Student: The target is dihydroneopterin aldolase from Neomegalonema: MTEVQNEYTRILIRDLQISASIGVYHHEKLAFQPILVNIELTLGPDLQARPAVFVPAKMRKQDREYADVVCYASVCEQVERLARDRHTELVETLVEAIAELCLSDGRVEAVRVRVEKTAAVPRARAVGAEILRRRKRV

The starting minibinder is: SLFAIEVRFSQRFFRFLFERDGKPGPLIERAIALQQEFLERYGEQRRRGGRIDEAMDRFYAEIERRLAEIEEEARRR

Folding the sequences together gives this model.
């Protein structure tokens, strides 16, 4: 019998636009600048058959049927706070913080995070960093 | 798009700050206040669906004019 080979569901946040406090240069510490954040969440096997629809936390109180889904709106809000509430010097540091945020939810098996500064280098469309991080099993 | 406008404005704004090494002063303070005003209005419009309308065009034109005044004043010094 043919074995099912597709075991993963990914949830996408694409081109999240944030005015962020980020950069090592003095002039970058004086004002917010535009960044793009891209996140791919890979759900663990127990959640792969569940609907891909995310429900805001506020709506979950109104309908218990959605209690088990991952809320991408909440992720976006928390990412925005990470990027704006304090200054981050290195893009890599923000990328790591976002990955840790996403992996704090036990339902997330892996996350790919990319952060791009779109106004930092005039001759480049964007500069930034990306990581792929998996939950380690012990 | 509204993000493209933010990128273009931000590139111009950060060039102005870089040329002045971010040194404190009235022109830098005015430029920073102007950028904050731009981002506040831009965020509001983006929450409404990210469309550019006549009010946003007029707002952006005013912002650009004020930045140009700051840039011109800086060149005279």
């Amino acid at each position: 019998m043919t074995e099912v080979q597709n075991e993963y569901t990914r949830i996408l946040i694409r081109d999240l636009q944030i005015s962020a406090s980020i950069g090592v240069y003095h002039h970058e510490k004086l004002a917010f600048q535009p960044i793009l954040v891209n996140i791919e969440l890979t759900l663990g096997p127990d959640l792969q058959a569940r609907p891909a629809v995310f429900v805001p936390a506020k709506m979950r109180k109104q309908d218990r049927e959605y209690a088990d889904v991952v809320c991408y709106a909440s992720v976006c809000e928390q990412v925005e706070r990470l990027a704006r509430d304090r200054h981050t010097e290195l893009v890599e540091t923000l990328v790591e913080a976002i990955a840790e945020l996403c992996l704090s939810d036990g339902r997330v098996e892996a996350v790919r995070v990319r952060v791009e500064k779109t106004a930092a280098v005039p001759r480049a469309r964007a500069v930034g960093a990306e990581i792929l991080r998996r939950r380690k099993r012990v | 798009s509204l993000f493209a406008i933010e990128v273009r404005f931000s590139q111009r704004f950060f060039r102005f700050l870089f040329e002045r090494d971010g040194k404190p002063g009235p022109l830098i303070e005015r430029a920073i206040a102007l950028q904050q005003e731009f981002l506040e209005r831009y965020g509001e419009q983006r929450r409404r669906g990210g469309r550019i309308d006549e009010a946003m065009d007029r707002f952006y034109a005013e912002i650009e004019r004020r930045l140009a005044e700051i840039e011109e004043e800086a060149r005279r010094r």

Tutor: Every structure and binding effect here comes from computation, not experiment.

Student: What does I28R do? The binder's Ile28, in helix 2, has no steady target contact.

Tutor: It ranks lower, and the model cannot place the binder reliably. Contacts don't explain why, though isoleucine may support the binder's own fold.

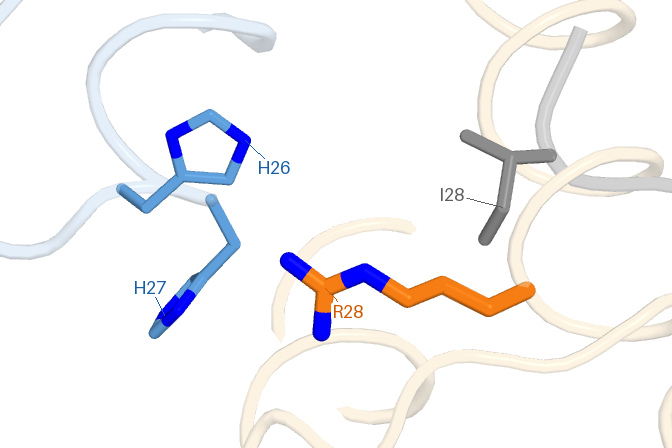
I28R near target His26 and His27, with the old side chain gray, the new one orange and target residues blue. In every panel, a dashed line is a polar contact in that particular model; some don't hold up in repeat predictions, and the text doesn't count them.

Student: And F14Y with D21E? Phe14, in helix 1, lies against target His27, Ala31, Phe32 and Gln33; loop residue Asp21 grazes target His26.

Tutor: The pair comes out behind in the prediction, with an uncertain pose. Burying a hydroxyl could be costly, but either change may be responsible.

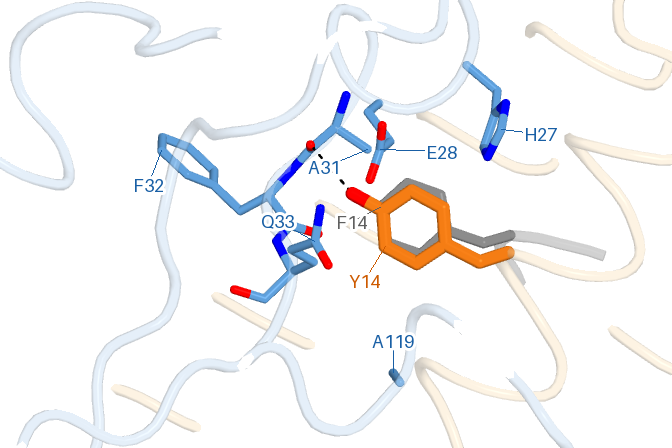
F14Y with target His27, Ala31, Phe32 and Gln33.

Student: What about Q11A? Gln11, in helix 1, touches target Ala119.

Tutor: The ranking hardly moves, so the starting sequence remains the working design. Alanine keeps that contact, suggesting the glutamine amide adds little.

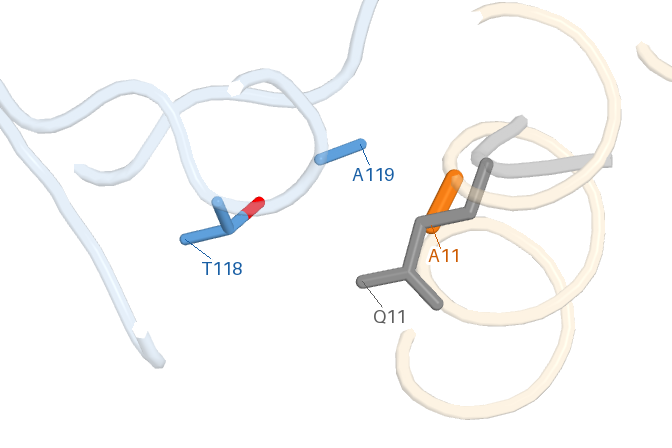
Q11A beside target Thr118 and Ala119.

Student: Ser10, its neighbor, rests on target Pro34. How does S10A fare?

Tutor: About level, and it isn't kept. Alanine still meets Pro34 while hydrogen bonds elsewhere rearrange, so the serine hydroxyl seems dispensable.

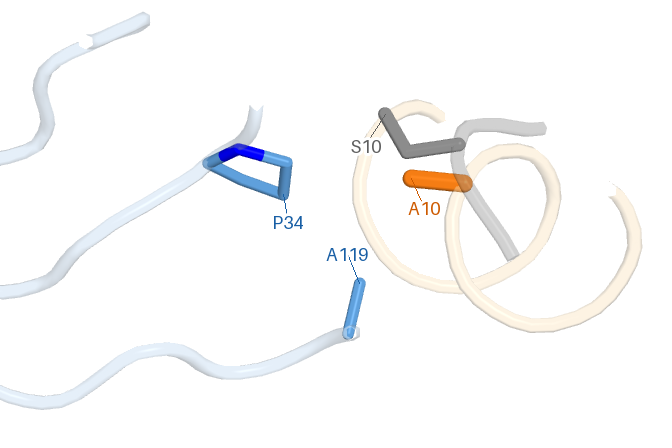
S10A beside target Pro34 and Ala119.

Student: Suppose that serine changes through S10W, alongside F18L, where helix 1's Phe18 touches target His27?

Tutor: The variant is far less likely to bind, by the model, and has no dependable pose. Tryptophan may crowd Pro34, though the leucine's effect can't be separated.

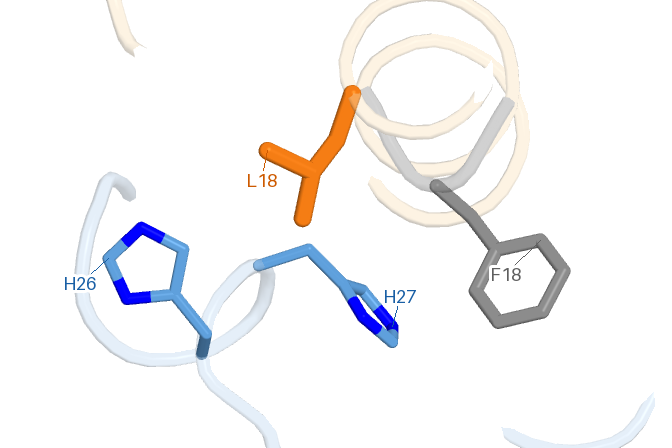
F18L near target His26 and His27, overlaid on the earlier design's pose.

Student: Phe3, early in helix 1, contacts target Gln17, Pro34 and Leu36. What happens with F3A?

Tutor: It is predicted to impair binding, and the placement becomes doubtful. A methyl group probably can't cover the largely nonpolar strand surface that the ring does.

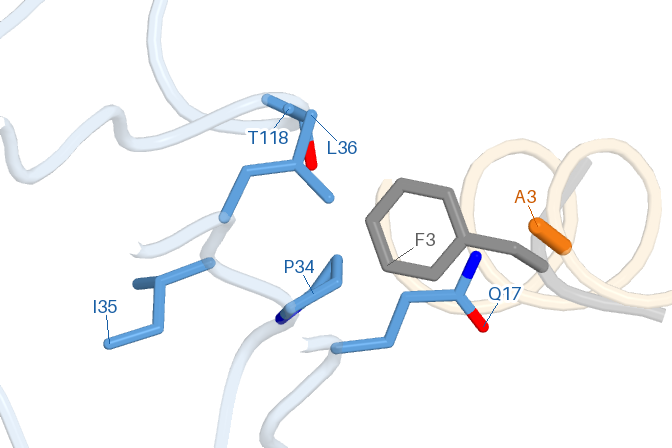
F3A near target Gln17, Pro34 and Leu36, overlaid on the earlier design's pose.

Student: And Y42V? Tyr42, in helix 2, only brushes target Gln17.

Tutor: The prediction is much the same, and tyrosine stays. Valine makes no lasting contact, so this position looks peripheral.

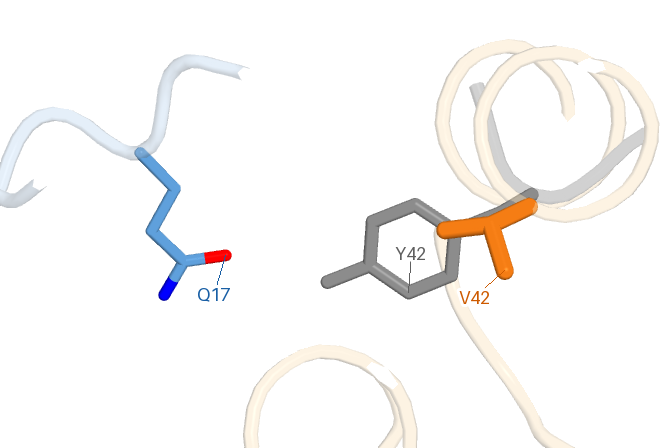
Y42V near target Gln17.

Student: What about Q11R with L39M? Gln11 touches target Ala119, and Leu39, in helix 2, leans on target Phe32.

Tutor: This variant ranks higher and becomes the working design. Arg11 keeps the Ala119 contact and hydrogen-bonds to the target backbone at Thr118, Pro122, Ala124 and Arg125, while Met39 merely skims target Ser19. Arginine's long reach and several donors plausibly suit the loop's carbonyls, although the two changes share the credit.

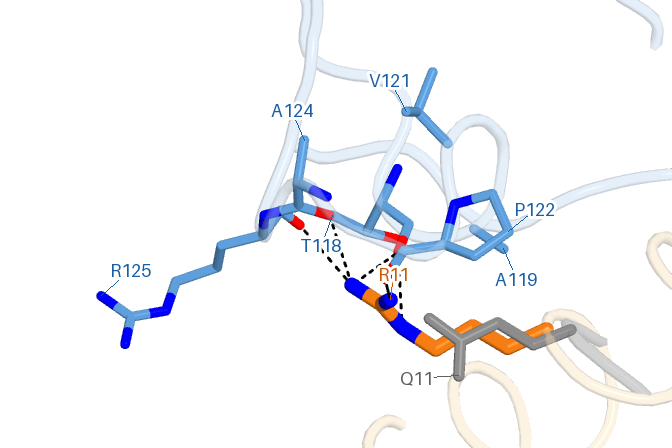
Q11R with target Thr118, Ala119, Pro122, Ala124 and Arg125.

Student: How does S10T go, with Ser10 still against target Pro34?

Tutor: It comes out ahead in the prediction and is carried forward. Thr10 touches target Gln33 and Ala119 as well as Pro34, so its extra methyl probably fills a small gap. Meanwhile, binder Phe14 trades target Ala31 and Phe32 for Glu28.

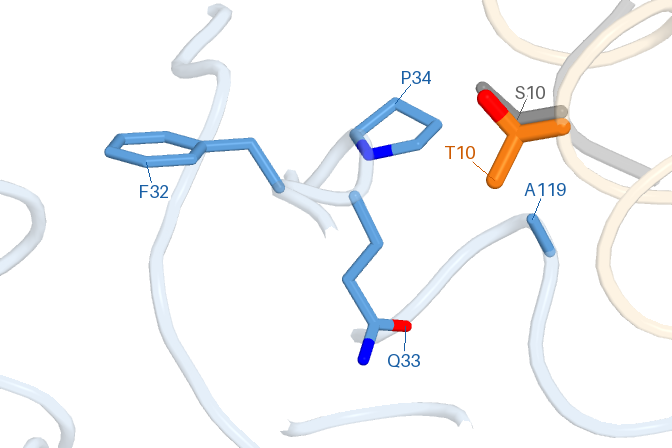
S10T among target Gln33, Pro34 and Ala119.

Student: Next are Q35Y and G43V, in helix 2. Gln35 touches target Ala31, and Gly43 has no regular partner.

Tutor: Together they rank lower. Tyr35 keeps Ala31 and hydrogen-bonds to the backbone of target Phe32, which Val43 also touches. However, binder Thr10, Phe13 and Leu17 lose contacts, so added bulk on helix 2 may unseat helix 1.

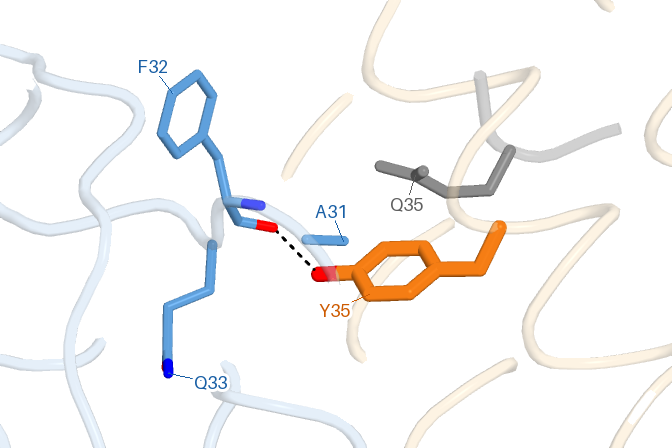
Q35Y beside target Ala31, Phe32 and Gln33.

Student: What of S1D, F14N and F18D together? Ser1 has no steady contact, Phe14 meets target His27, Glu28 and Gln33, and Phe18 meets His27.

Tutor: They are predicted to improve binding, and all three enter the working design. The pose shifts: Asn14 hydrogen-bonds to the backbone of target Ala119 and touches Pro122, Asp18 grazes Pro122, and Asp1 stays free. Binder Phe13 and Ile32 now cover target His27. Losing the rings may let helix 1 settle toward the loop, but no change is isolated.

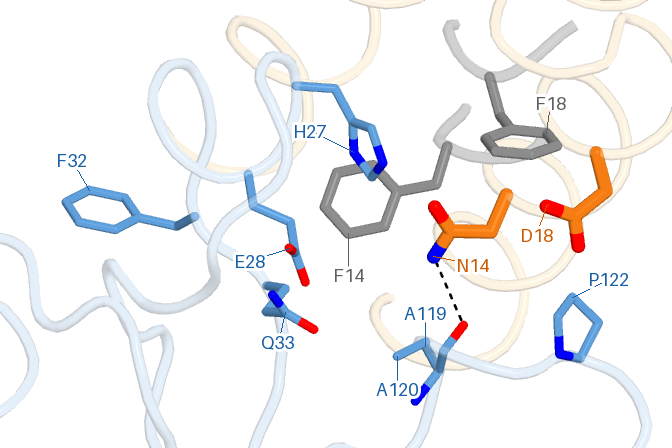
F14N and F18D with target His27, Glu28, Gln33, Ala119 and Pro122.

Student: And V7D with F13Y, both in helix 1? Val7 sits against target Pro34 and Thr118, and Phe13 against His27.

Tutor: This variant falls far behind in the prediction, with no trustworthy pose. Burying a charge against proline is a likely cost, though the tyrosine may contribute.

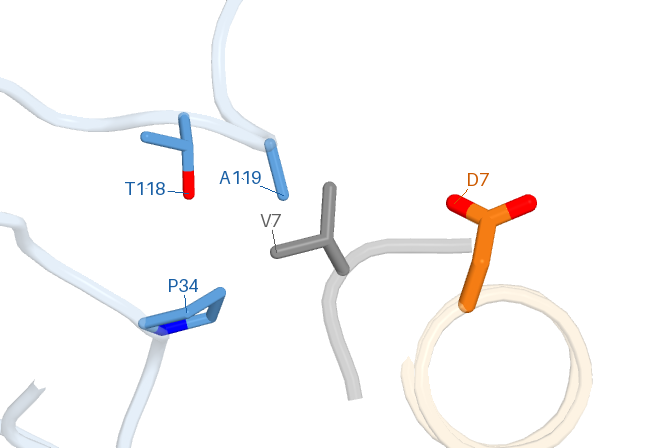
V7D near target Pro34, Thr118 and Ala119.

Student: Would V7F alone suit that spot by target Pro34 and Thr118?

Tutor: It ranks much lower, and the model finds no clear placement. Being nonpolar is apparently not enough; the space seems sized for valine.

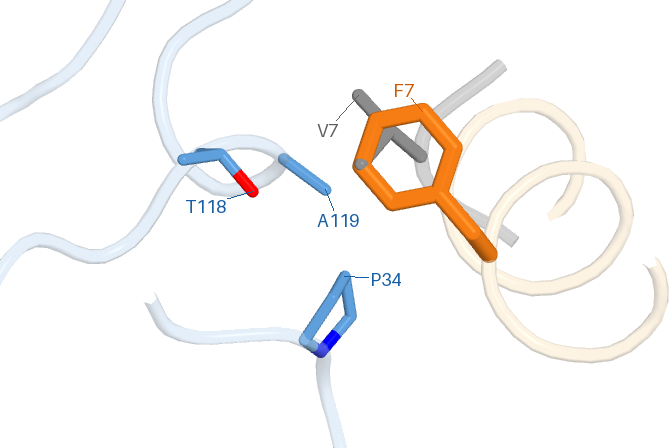
V7F near target Pro34, Thr118 and Ala119.

Student: Thr10 now touches target Pro34 and Ala119. What does T10W do by itself?

Tutor: By the model, binding becomes much less likely. Yet Trp10 keeps both contacts, adds target His27, Ala31, Phe32 and Gln33, and hydrogen-bonds to Phe32's backbone. Binder Arg11 swaps backbone partners, and binder Gln35 loses its bond to Phe32. The ring may disturb the surrounding fit, so more contacts need not mean a better interface.

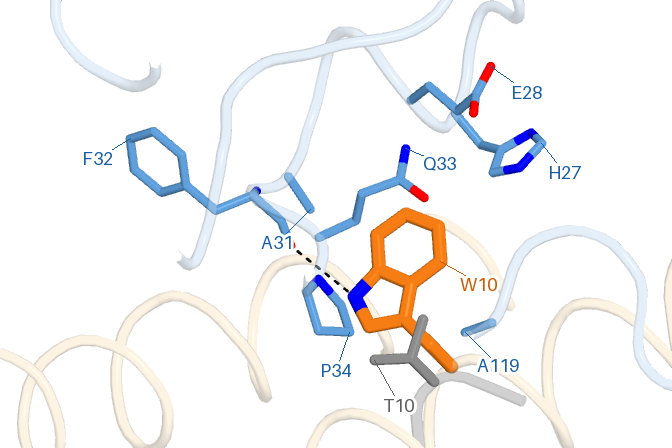
T10W with target His27, Ala31, Phe32, Gln33, Pro34 and Ala119.

Student: How about F3L with Q36T? Phe3 covers target Gln17, Pro34, Ile35 and Leu36. Gln36, in helix 2, touches target Leu30 and Ala31 and hydrogen-bonds to Leu30's backbone.

Tutor: The ranking drops sharply, and the pose is unresolved. Both replacements have less reach. That fits the F3A result, but either could be at fault.

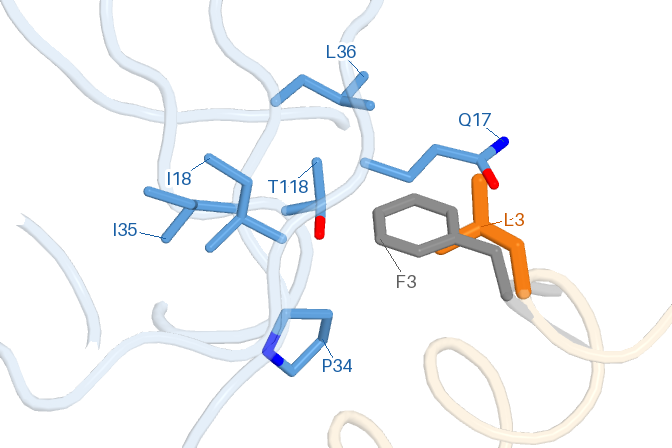
F3L near target Gln17, Pro34, Ile35 and Leu36, overlaid on the earlier design's pose.

Student: And N14G with R47L? Asn14 bonds to target Ala119's backbone and touches Pro122. Arg47, in helix 2, forms a salt bridge with target Glu80 but also lies against the like-charged Arg84.

Tutor: It is about even in the prediction, and neither change is kept. Both positions lose their contacts, so these may be modest contributors, or relief from the charge repulsion may offset the losses.

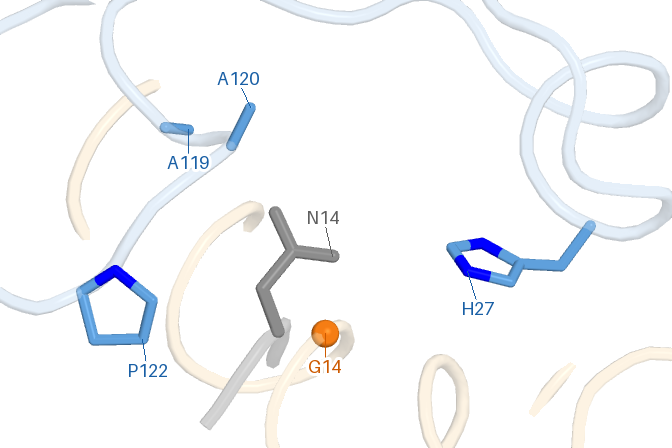
N14G near target Ala119 and Pro122.

Student: What about N14T, at that same contact with target Ala119 and Pro122, plus E40L? Glu40, in helix 2, has no steady partner.

Tutor: The pair comes out ahead in the prediction and joins the working design. Thr14 preserves both interactions, Leu40 reaches target Phe32, and binder Gln36 moves its backbone bond from target Leu30 to Phe32. Leucine against an aromatic ring is a plausible gain, though threonine may help too.

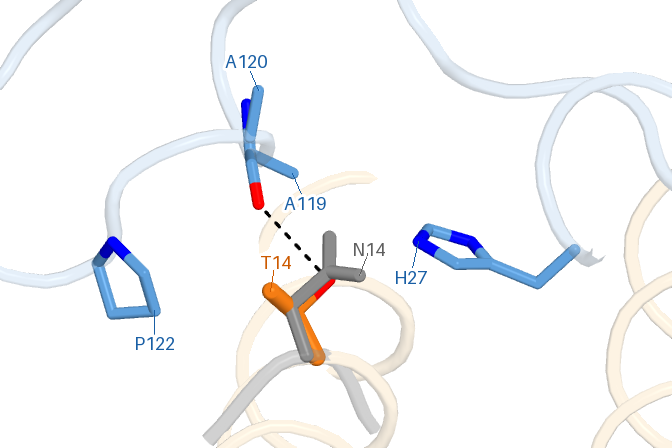
N14T beside target Ala119 and Pro122.

Student: And R11Y? Arg11 touches target Ala119 and hydrogen-bonds to the backbone of Thr118 and Arg125.

Tutor: It is predicted to impair binding severely, leaving no reliable pose. Tyrosine can't reproduce arginine's spread of hydrogen bonds. Since alanine was tolerated in place of the original glutamine, the rigid ring may also fit poorly.

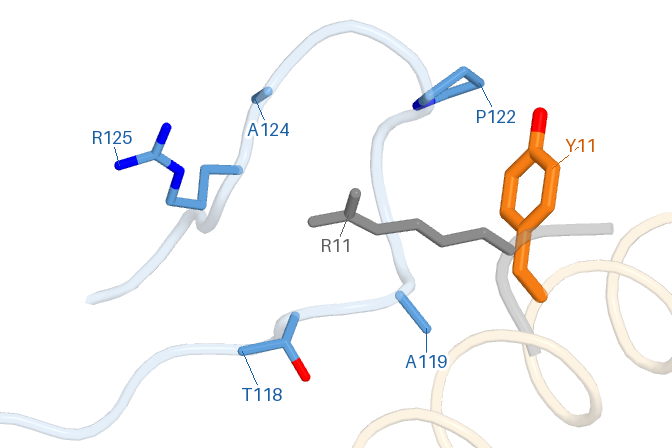
R11Y near target Thr118, Ala119 and Arg125.

Student: Which design is best overall?

Tutor: The one carrying S1D, S10T, Q11R, F14T, F18D, L39M and E40L. It ranks far above the start, with a confidently predicted interface: DLFAIEVRFTRRFTRFLDERDGKPGPLIERAIALQQEFMLRYGEQRRRGGRIDEAMDRFYAEIERRLAEIEEEARRR

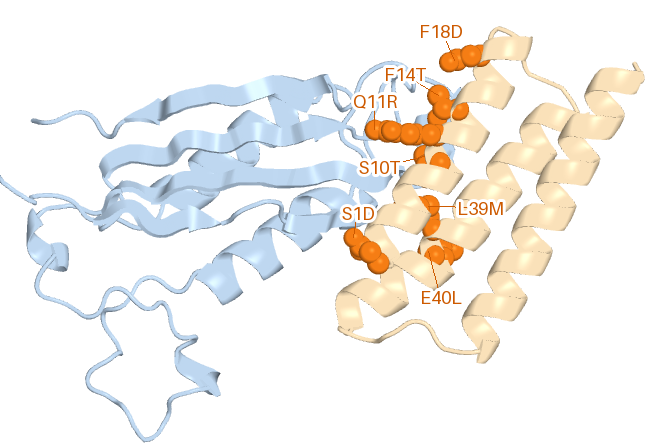
The final complex, with the target pale blue, the binder pale orange and side chains that differ from the start as orange spheres.

Student: So what does this target want from a binder?

Tutor: The predictions favor a closely fitted helix 1 around target Pro34: a broad ring at binder position 3, a compact nonpolar valine at 7 and a small threonine at 10. For the target loop from Thr118 to Arg125, they favor arginine at 11 to bond with the backbone, and probably a small polar residue at 14.

On helix 2, the best model has Met39 and Leu40 against target Phe32, with Gln35 and Gln36 bonding to its backbone, while binder Phe13, Leu17 and Ile32 cover target His27. Those roles are less certain, since none was tested alone.

The predictions discourage shrinking Phe3, bulky rings at 7, 10 or 11, arginine at 28 and probably a charge at 7.